Side-chain requirements of a minibinder against a bacterial four-helix bundle protein

A tyrosine flanked by arginines marked the site on the target, a bacterial four-helix bundle protein. From this largely basic helical face, the site extended toward a neighbouring helix through a patch of nonpolar side chains. A helical minibinder of 77 residues was varied against it, and each candidate was compared with the baseline, meaning the best design at that point. All structures and binding outcomes described here were predicted by computation, and none was measured in an assay.

The target sequence was: MEFEKLDVYKLAENLGDEVWQLITEWRHFEKDTIGKQITRSADSIAANIAEGTGRGTYQDNKRFVRMARASLYETRHWLRRVYKRNLMTDEQVQRIKPIMEELAPRLNAYLNSIGKSNN

The starting binder sequence was: GSEETEEFFESMGSEEEIALAMALFARFESFLESGQEDEAKEFLSNLTPKELKIVQKEAPDYLDILSPEELEAVLSN

Here is the predicted structure of the unmutated complex.
Amino acid sequence: MEFEKLDVYKLAENLGDEVWQLITEWRHFEKDTIGKQITRSADSIAANIAEGTGRGTYQDNKRFVRMARASLYETRHWLRRVYKRNLMTDEQVQRIKPIMEELAPRLNAYLNSIGKSNN
Amino acid sequence: GSEETEEFFESMGSEEEIALAMALFARFESFLESGQEDEAKEFLSNLTPKELKIVQKEAPDYLDILSPEELEAVLSN
């Protein structure tokens, strides 16, 4: 399966790229602390989706997609802390918001699709 | 504006709800990873109403491990 063609993967990759762009404007202290945390959690979403497609069973694929969902929740945590620490402008929130809002239902829809063949 | 920003963060869940969801996911996934299906089912049966609401909204697939009878019992708590 080519994970690069999955809509959910593309959306997760876009989130990682937007988080990266957000962080490039920060001072070294923030990059080296909270920047590491949010980068890891955001990039893990796409990475776990991709790894799931390379697994040999539907059960293993689902396990990795659930890990991607957990990473999305960790990214929600870090985004709130980033905003509370005045490291995001309203304009930057506007760029990230639609991605975050779409990603959660897309992940669950993808998870529910794995292994389902209705004949 | 800042009102739209606040609505966004509210829509993602409160800090408490996010922390609770993260803890629920970590505990349940730990049971599944170690092959402890009976413990995973017991965990689901002991969810508070608030925790069950989070599972139903954010990770409804967790309930798929329950038989119809077990699911009915969990949903009626």

The first candidate carried Ala59Gln, in a binder loop where the alanine only grazed the target's Arg69. In terms of predicted binding, the mutation made the binder far inferior to the baseline. The glutamine lay against Arg69 and hydrogen-bonded to it, but the binder's distant first helix lost its hydrogen bonds to target Asp90 and a contact with target Val93. The local gain may have come at the cost of how the whole binder was seated.

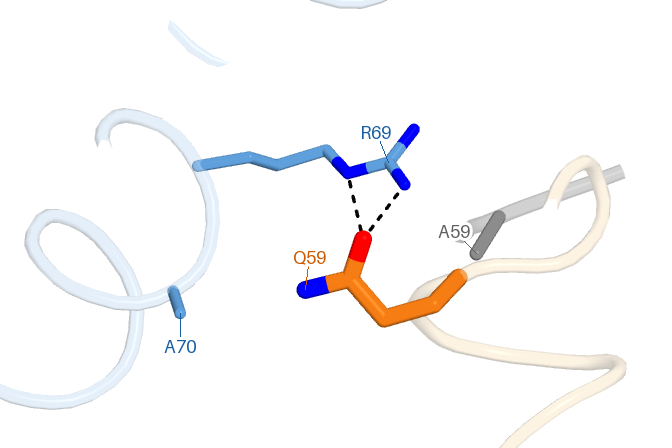
Ala59Gln is shown beside target Arg69 and Ala70, with the old side chain in gray, the new one in orange and the target's residues in blue. Only one of the repeated predictions is pictured each time, with dashes for its possible hydrogen bonds; a bond that most other predictions lack is treated as absent in the text.

Glu15Trp altered the binder's second helix, where the glutamate rested on target Arg80 and formed a salt bridge with target Lys84. When placed in the baseline, it shifted computed binding unfavorably. The tryptophan lay against the target's His77 and Arg81 instead, which suggested that the bulky ring's new contacts did not repay those given up.

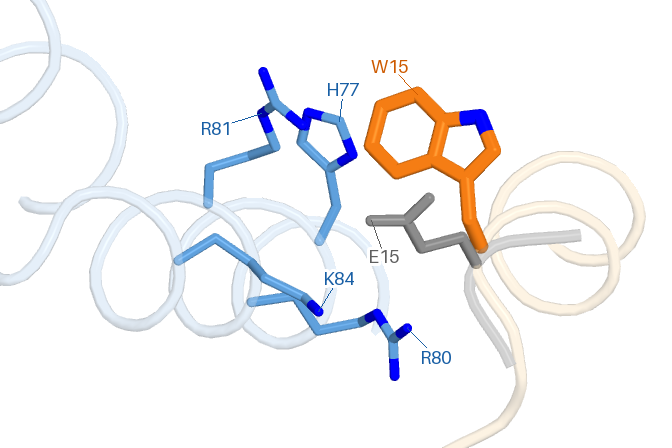
Glu15Trp is shown with target His77, Arg80, Arg81 and Lys84.

Ser14Glu changed a serine in the loop between the binder's first two helices, at the fringe of target Arg80. Following the mutation, the complex was predicted to be less stable. The glutamate remained just as peripheral and formed no salt bridge despite its complementary charge, so the contacts left the decline unexplained.

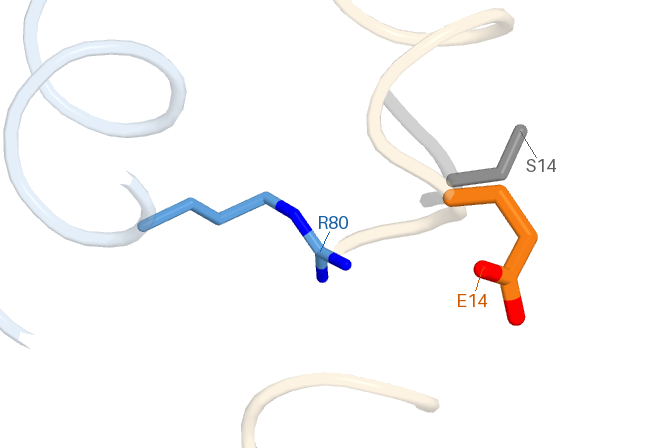
Ser14Glu is shown near target Arg80.

Leu32Phe enlarged a second-helix residue that scarcely reached the target's Arg66. All told, this variant was expected to bind about as well as the baseline, and it was not retained. The phenylalanine only brushed target Arg63 and Arg66, probably lying too near the edge of the interface for its extra surface to matter.

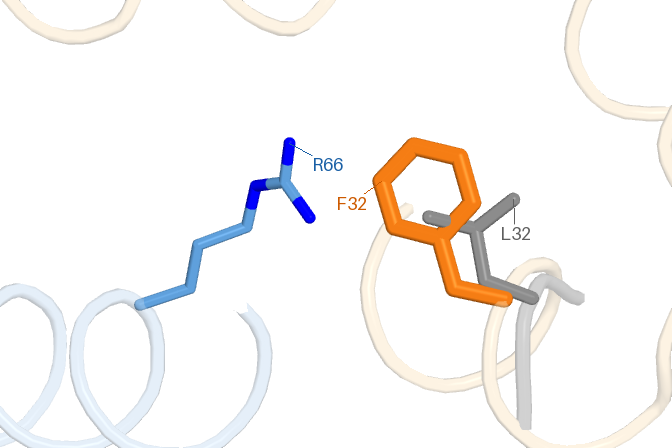
Leu32Phe is shown near target Arg66.

Thr5Phe replaced a first-helix threonine that sat against the target's Tyr83 and Val93 and hydrogen-bonded to its Asp90. For binding the target, the candidate was predicted to be inferior to the baseline. The ring touched all three residues and target Gln94 as well, but could not supply the hydrogen bond. Binder Ser2 also lost its bond to Asp90, and binder Phe8 its contact with Val93, so the larger group may have crowded its neighbours.

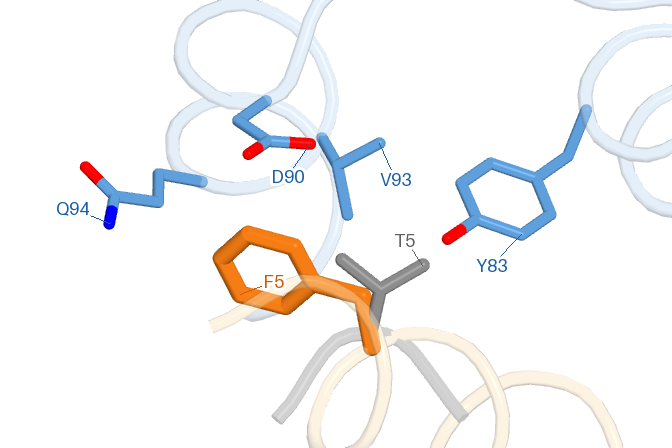
Thr5Phe is shown with target Tyr83, Asp90, Val93 and Gln94.

Met22Arg introduced a charge into the second helix, where the methionine lay across target Tyr73 and Glu74. Placed in the baseline, it left modelled binding about where it was, and the methionine stayed. The arginine kept both contacts, presumably because its long, flexible chain could cover the tyrosine much as methionine had.

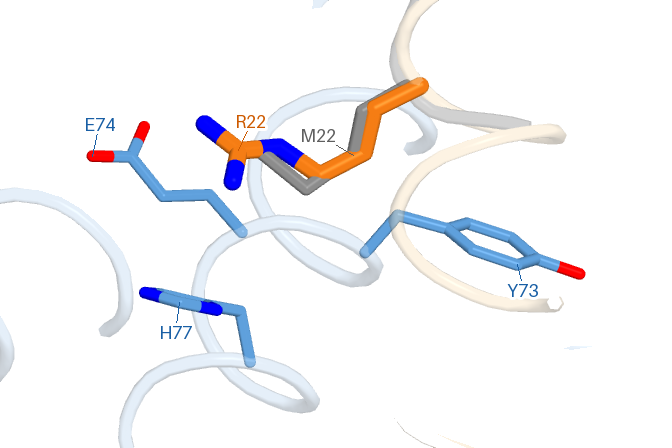
Met22Arg is shown with target Tyr73, Glu74 and His77.

Met12Leu fell at the end of the first helix, where the methionine touched target Arg76 and made a backbone hydrogen bond to it. After the mutation, the computed complex was about equally stable, and the baseline stood. Leucine preserved the packing without the hydrogen bond, which implied that another aliphatic side chain was adequate here.

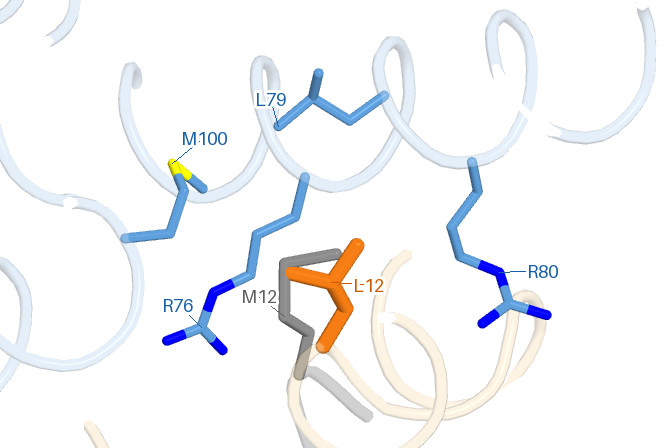
Met12Leu is shown with target Arg76, Leu79, Arg80 and Met100.

Tyr62Trp enlarged an aromatic residue of the fifth helix that leaned on the target's Arg66. Overall, the variant was predicted to bind more weakly. The tryptophan made only glancing contact with target Arg66 and Arg69, so the larger ring system apparently could not settle where the tyrosine had.

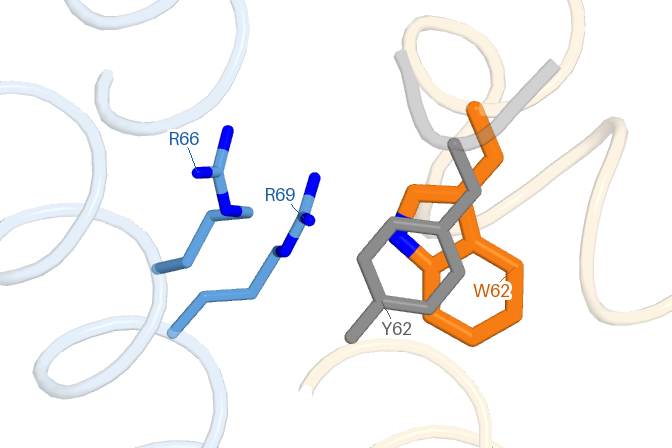
Tyr62Trp is shown with target Arg66 and Arg69.

Phe8Trp changed a first-helix ring nestled among the target's Val93, Lys97, Met100 and Glu101. In predicted binding, the candidate was on par with the baseline and did not replace it. Tryptophan kept those contacts, reached target Leu79 and hydrogen-bonded to Glu101. The patch seemed to have room for a larger aromatic group without rewarding it.

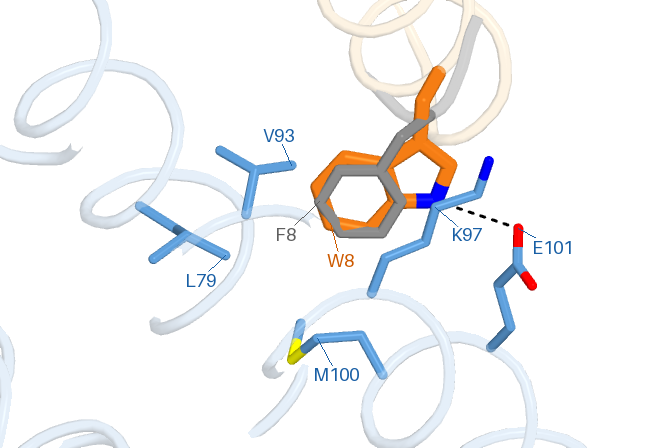
Phe8Trp is shown with target Leu79, Val93, Lys97, Met100 and Glu101.

Phe8Ser put a small polar residue in place of the same ring, which had covered target Val93, Lys97, Met100 and Glu101. Introduced into the baseline, it shifted computed binding sharply for the worse. The binder took up a different pose, with the serine against target Tyr83 and a backbone hydrogen bond to Lys97. Together with the tolerance of tryptophan, this pointed to a need for a large hydrophobic side chain at position 8.

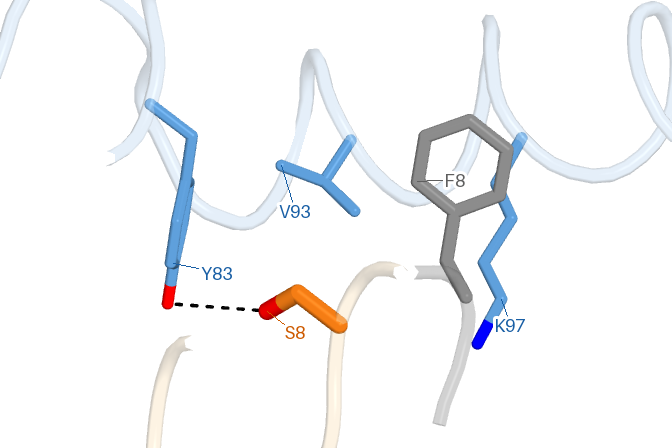
Phe8Ser is shown with target Tyr83, Val93 and Lys97, with the old binder superimposed on the new pose.

Phe25Gln exchanged a second-helix ring that rested on the target's Tyr73 for an amide. Following this mutation, the modelled complex was less stable. The glutamine touched target Ala70 and Tyr73 and hydrogen-bonded to the backbone of target Arg66. These contacts were probably a poor substitute for ring-to-ring packing, since an amide must shed bound water to enter an interface.

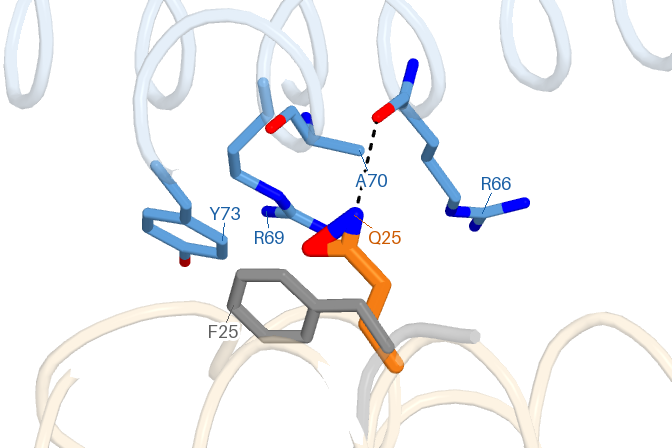
Phe25Gln is shown with target Arg66, Arg69, Ala70 and Tyr73.

Met22Tyr placed a ring where the binder's methionine spanned target Tyr73 and Glu74. On the whole, this variant was expected to bind far more weakly. The new side chain kept only the Glu74 contact, and binder Met12 lost its backbone hydrogen bond to target Arg76. Because methionine and arginine had both reached Tyr73, the likely difficulty was that a rigid ring could not follow their path.

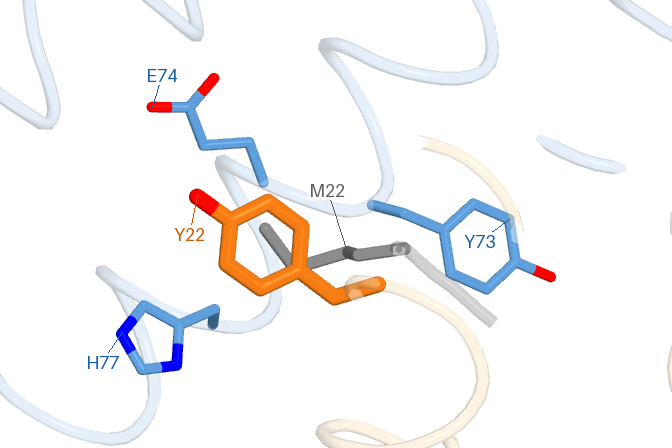
Met22Tyr is shown with target Tyr73, Glu74 and His77.

Glu15Asp shortened the second-helix acid that lay on target Arg80 and paired with target Lys84. As a binder, the candidate was predicted to be level with the baseline, and it was not adopted. The aspartate formed salt bridges with the target's Arg80, Arg81 and Lys84. The additional pairing brought no evident benefit, perhaps because surface charges are already well satisfied by water.

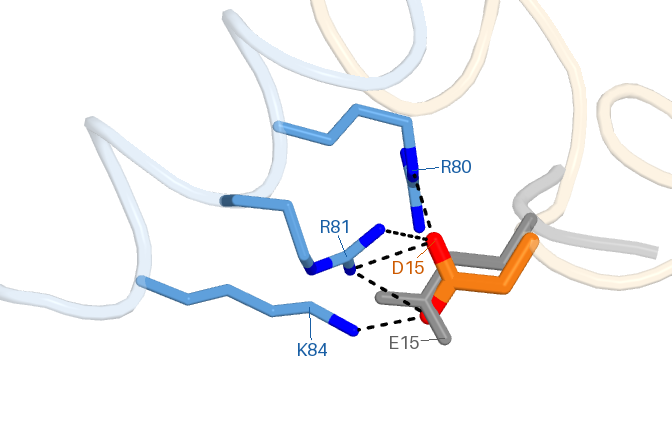
Glu15Asp is shown with target Arg80, Arg81 and Lys84.

Phe25Gly removed the second-helix side chain that met target Tyr73. In the baseline, it caused a large unfavorable shift in predicted binding. Glycine made no lasting contact with the target, and binder Glu58 lost its backbone hydrogen bond to target Asn108. The decline from phenylalanine through glutamine to glycine was consistent with progressively poorer nonpolar packing, although glycine may also have loosened the helix.

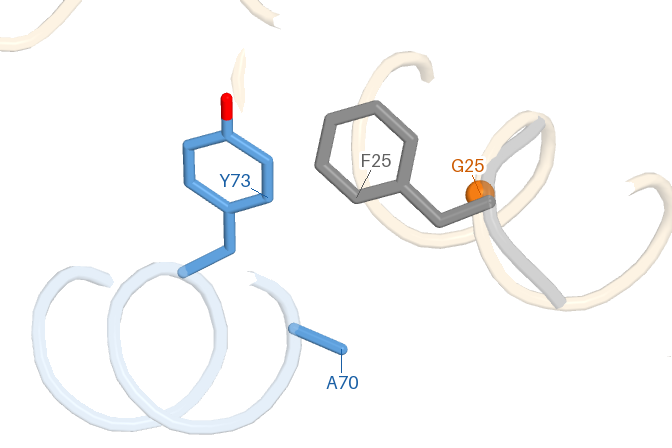
Phe25Gly is shown with target Ala70 and Tyr73.

Ser11Val altered a first-helix serine that lay just within reach of the target's Glu101. Following the mutation, the complex was computed to be more stable, and this candidate became the baseline. Valine fitted against target Lys97, Met100 and Glu101, plausibly extending the nonpolar contact beside binder Phe8. The rest of the helix also adjusted: binder Glu7 paired with Lys97, Phe8 reached target Leu79, and binder Thr5 hydrogen-bonded to target Tyr83 instead of Asp90.

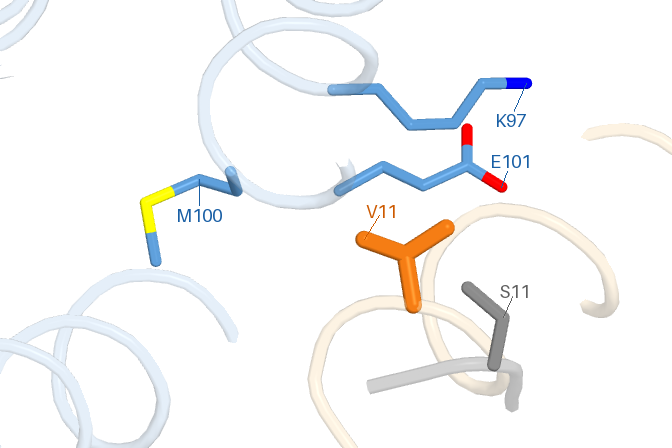
Ser11Val is shown with target Lys97, Met100 and Glu101.

Phe9Asp, made in the baseline containing Val11, replaced a first-helix ring set against the target's Arg80, Tyr83 and Lys84. All told, the variant was predicted to bind far more weakly. The aspartate formed a salt bridge with Arg80 but kept none of the packing. The tyrosine ring and the hydrocarbon stems of the two basic residues apparently favored a broad nonpolar partner over a small opposite charge.

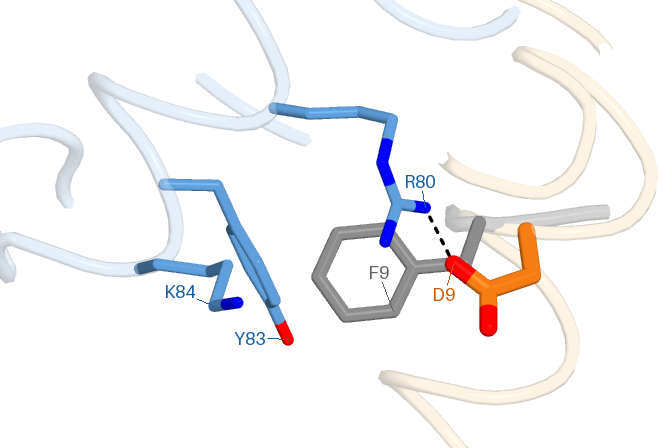
Phe9Asp is shown with target Arg80, Tyr83 and Lys84.

Glu15Leu replaced the second-helix glutamate, which in this baseline rested on target Arg80 and formed salt bridges with it and with target Lys84. In terms of predicted binding, the mutation made the binder superior to the baseline, and it was kept. The leucine itself only skimmed target His77. Elsewhere, binder Ile18 traded the target's His77 and Arg80 for Tyr73, while binder Glu29 and Glu33 gained salt bridges with target Arg69 and Arg66, respectively. The benefit may therefore have been indirect, with a moderately sized neutral residue letting the helix settle in a way that the acids and, in the earlier baseline, tryptophan had not.

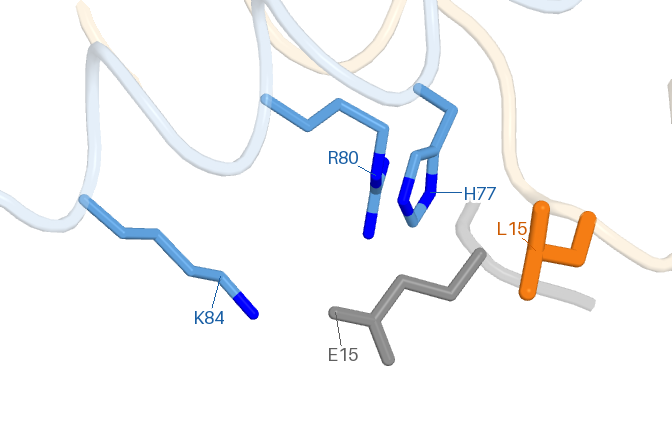
Glu15Leu is shown with target His77, Arg80 and Lys84.

The best design overall was Ser11Val + Glu15Leu. It was predicted to bind far better than the starting design, and its interface was modelled with confidence.

Its sequence was: GSEETEEFFEVMGSLEEIALAMALFARFESFLESGQEDEAKEFLSNLTPKELKIVQKEAPDYLDILSPEELEAVLSN

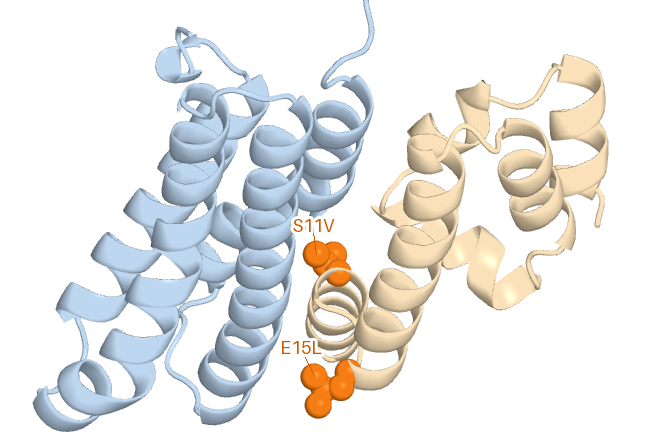
The whole final complex is shown with the target in pale blue, the binder in pale orange and the side chains changed by Ser11Val + Glu15Leu as orange spheres.

Taken together, the predictions favored a continuous nonpolar face on the binder's first helix. In the final complex, binder Phe8 lay against target Leu79, Tyr83, Met88 and Val93, and binder Phe9 against target Arg80, Tyr83 and Lys84, while the binder's Val11 and Met12 both reached target Met100. The preferred side chains were large aromatics at positions 8 and 9, a compact hydrophobic one at 11, methionine or leucine at 12, and a small hydrogen-bonding one at 5.

On the binder's second helix, the predictions favored leucine at position 15, a long flexible chain at 22 to cover target Tyr73, and phenylalanine at 25, which ended against target Arg69. Binder Glu29, Glu33 and Glu58 paired with the target's arginines, although their contributions were never tested individually. Binder Ala59 and Tyr62, both finally beside target Asn108, were preferred to the larger residues tried there.

The changes to avoid, on these predictions, were replacing the phenylalanines at 8, 9 or 25 with small or polar residues, introducing bulky rings at 5, 15 or 22, and putting longer polar side chains into the loops at 14 or 59. Although the site was rich in positive charge, a new salt bridge or hydrogen bond did not in itself ensure stronger predicted binding, and the favored designs kept their nonpolar packing and extended it.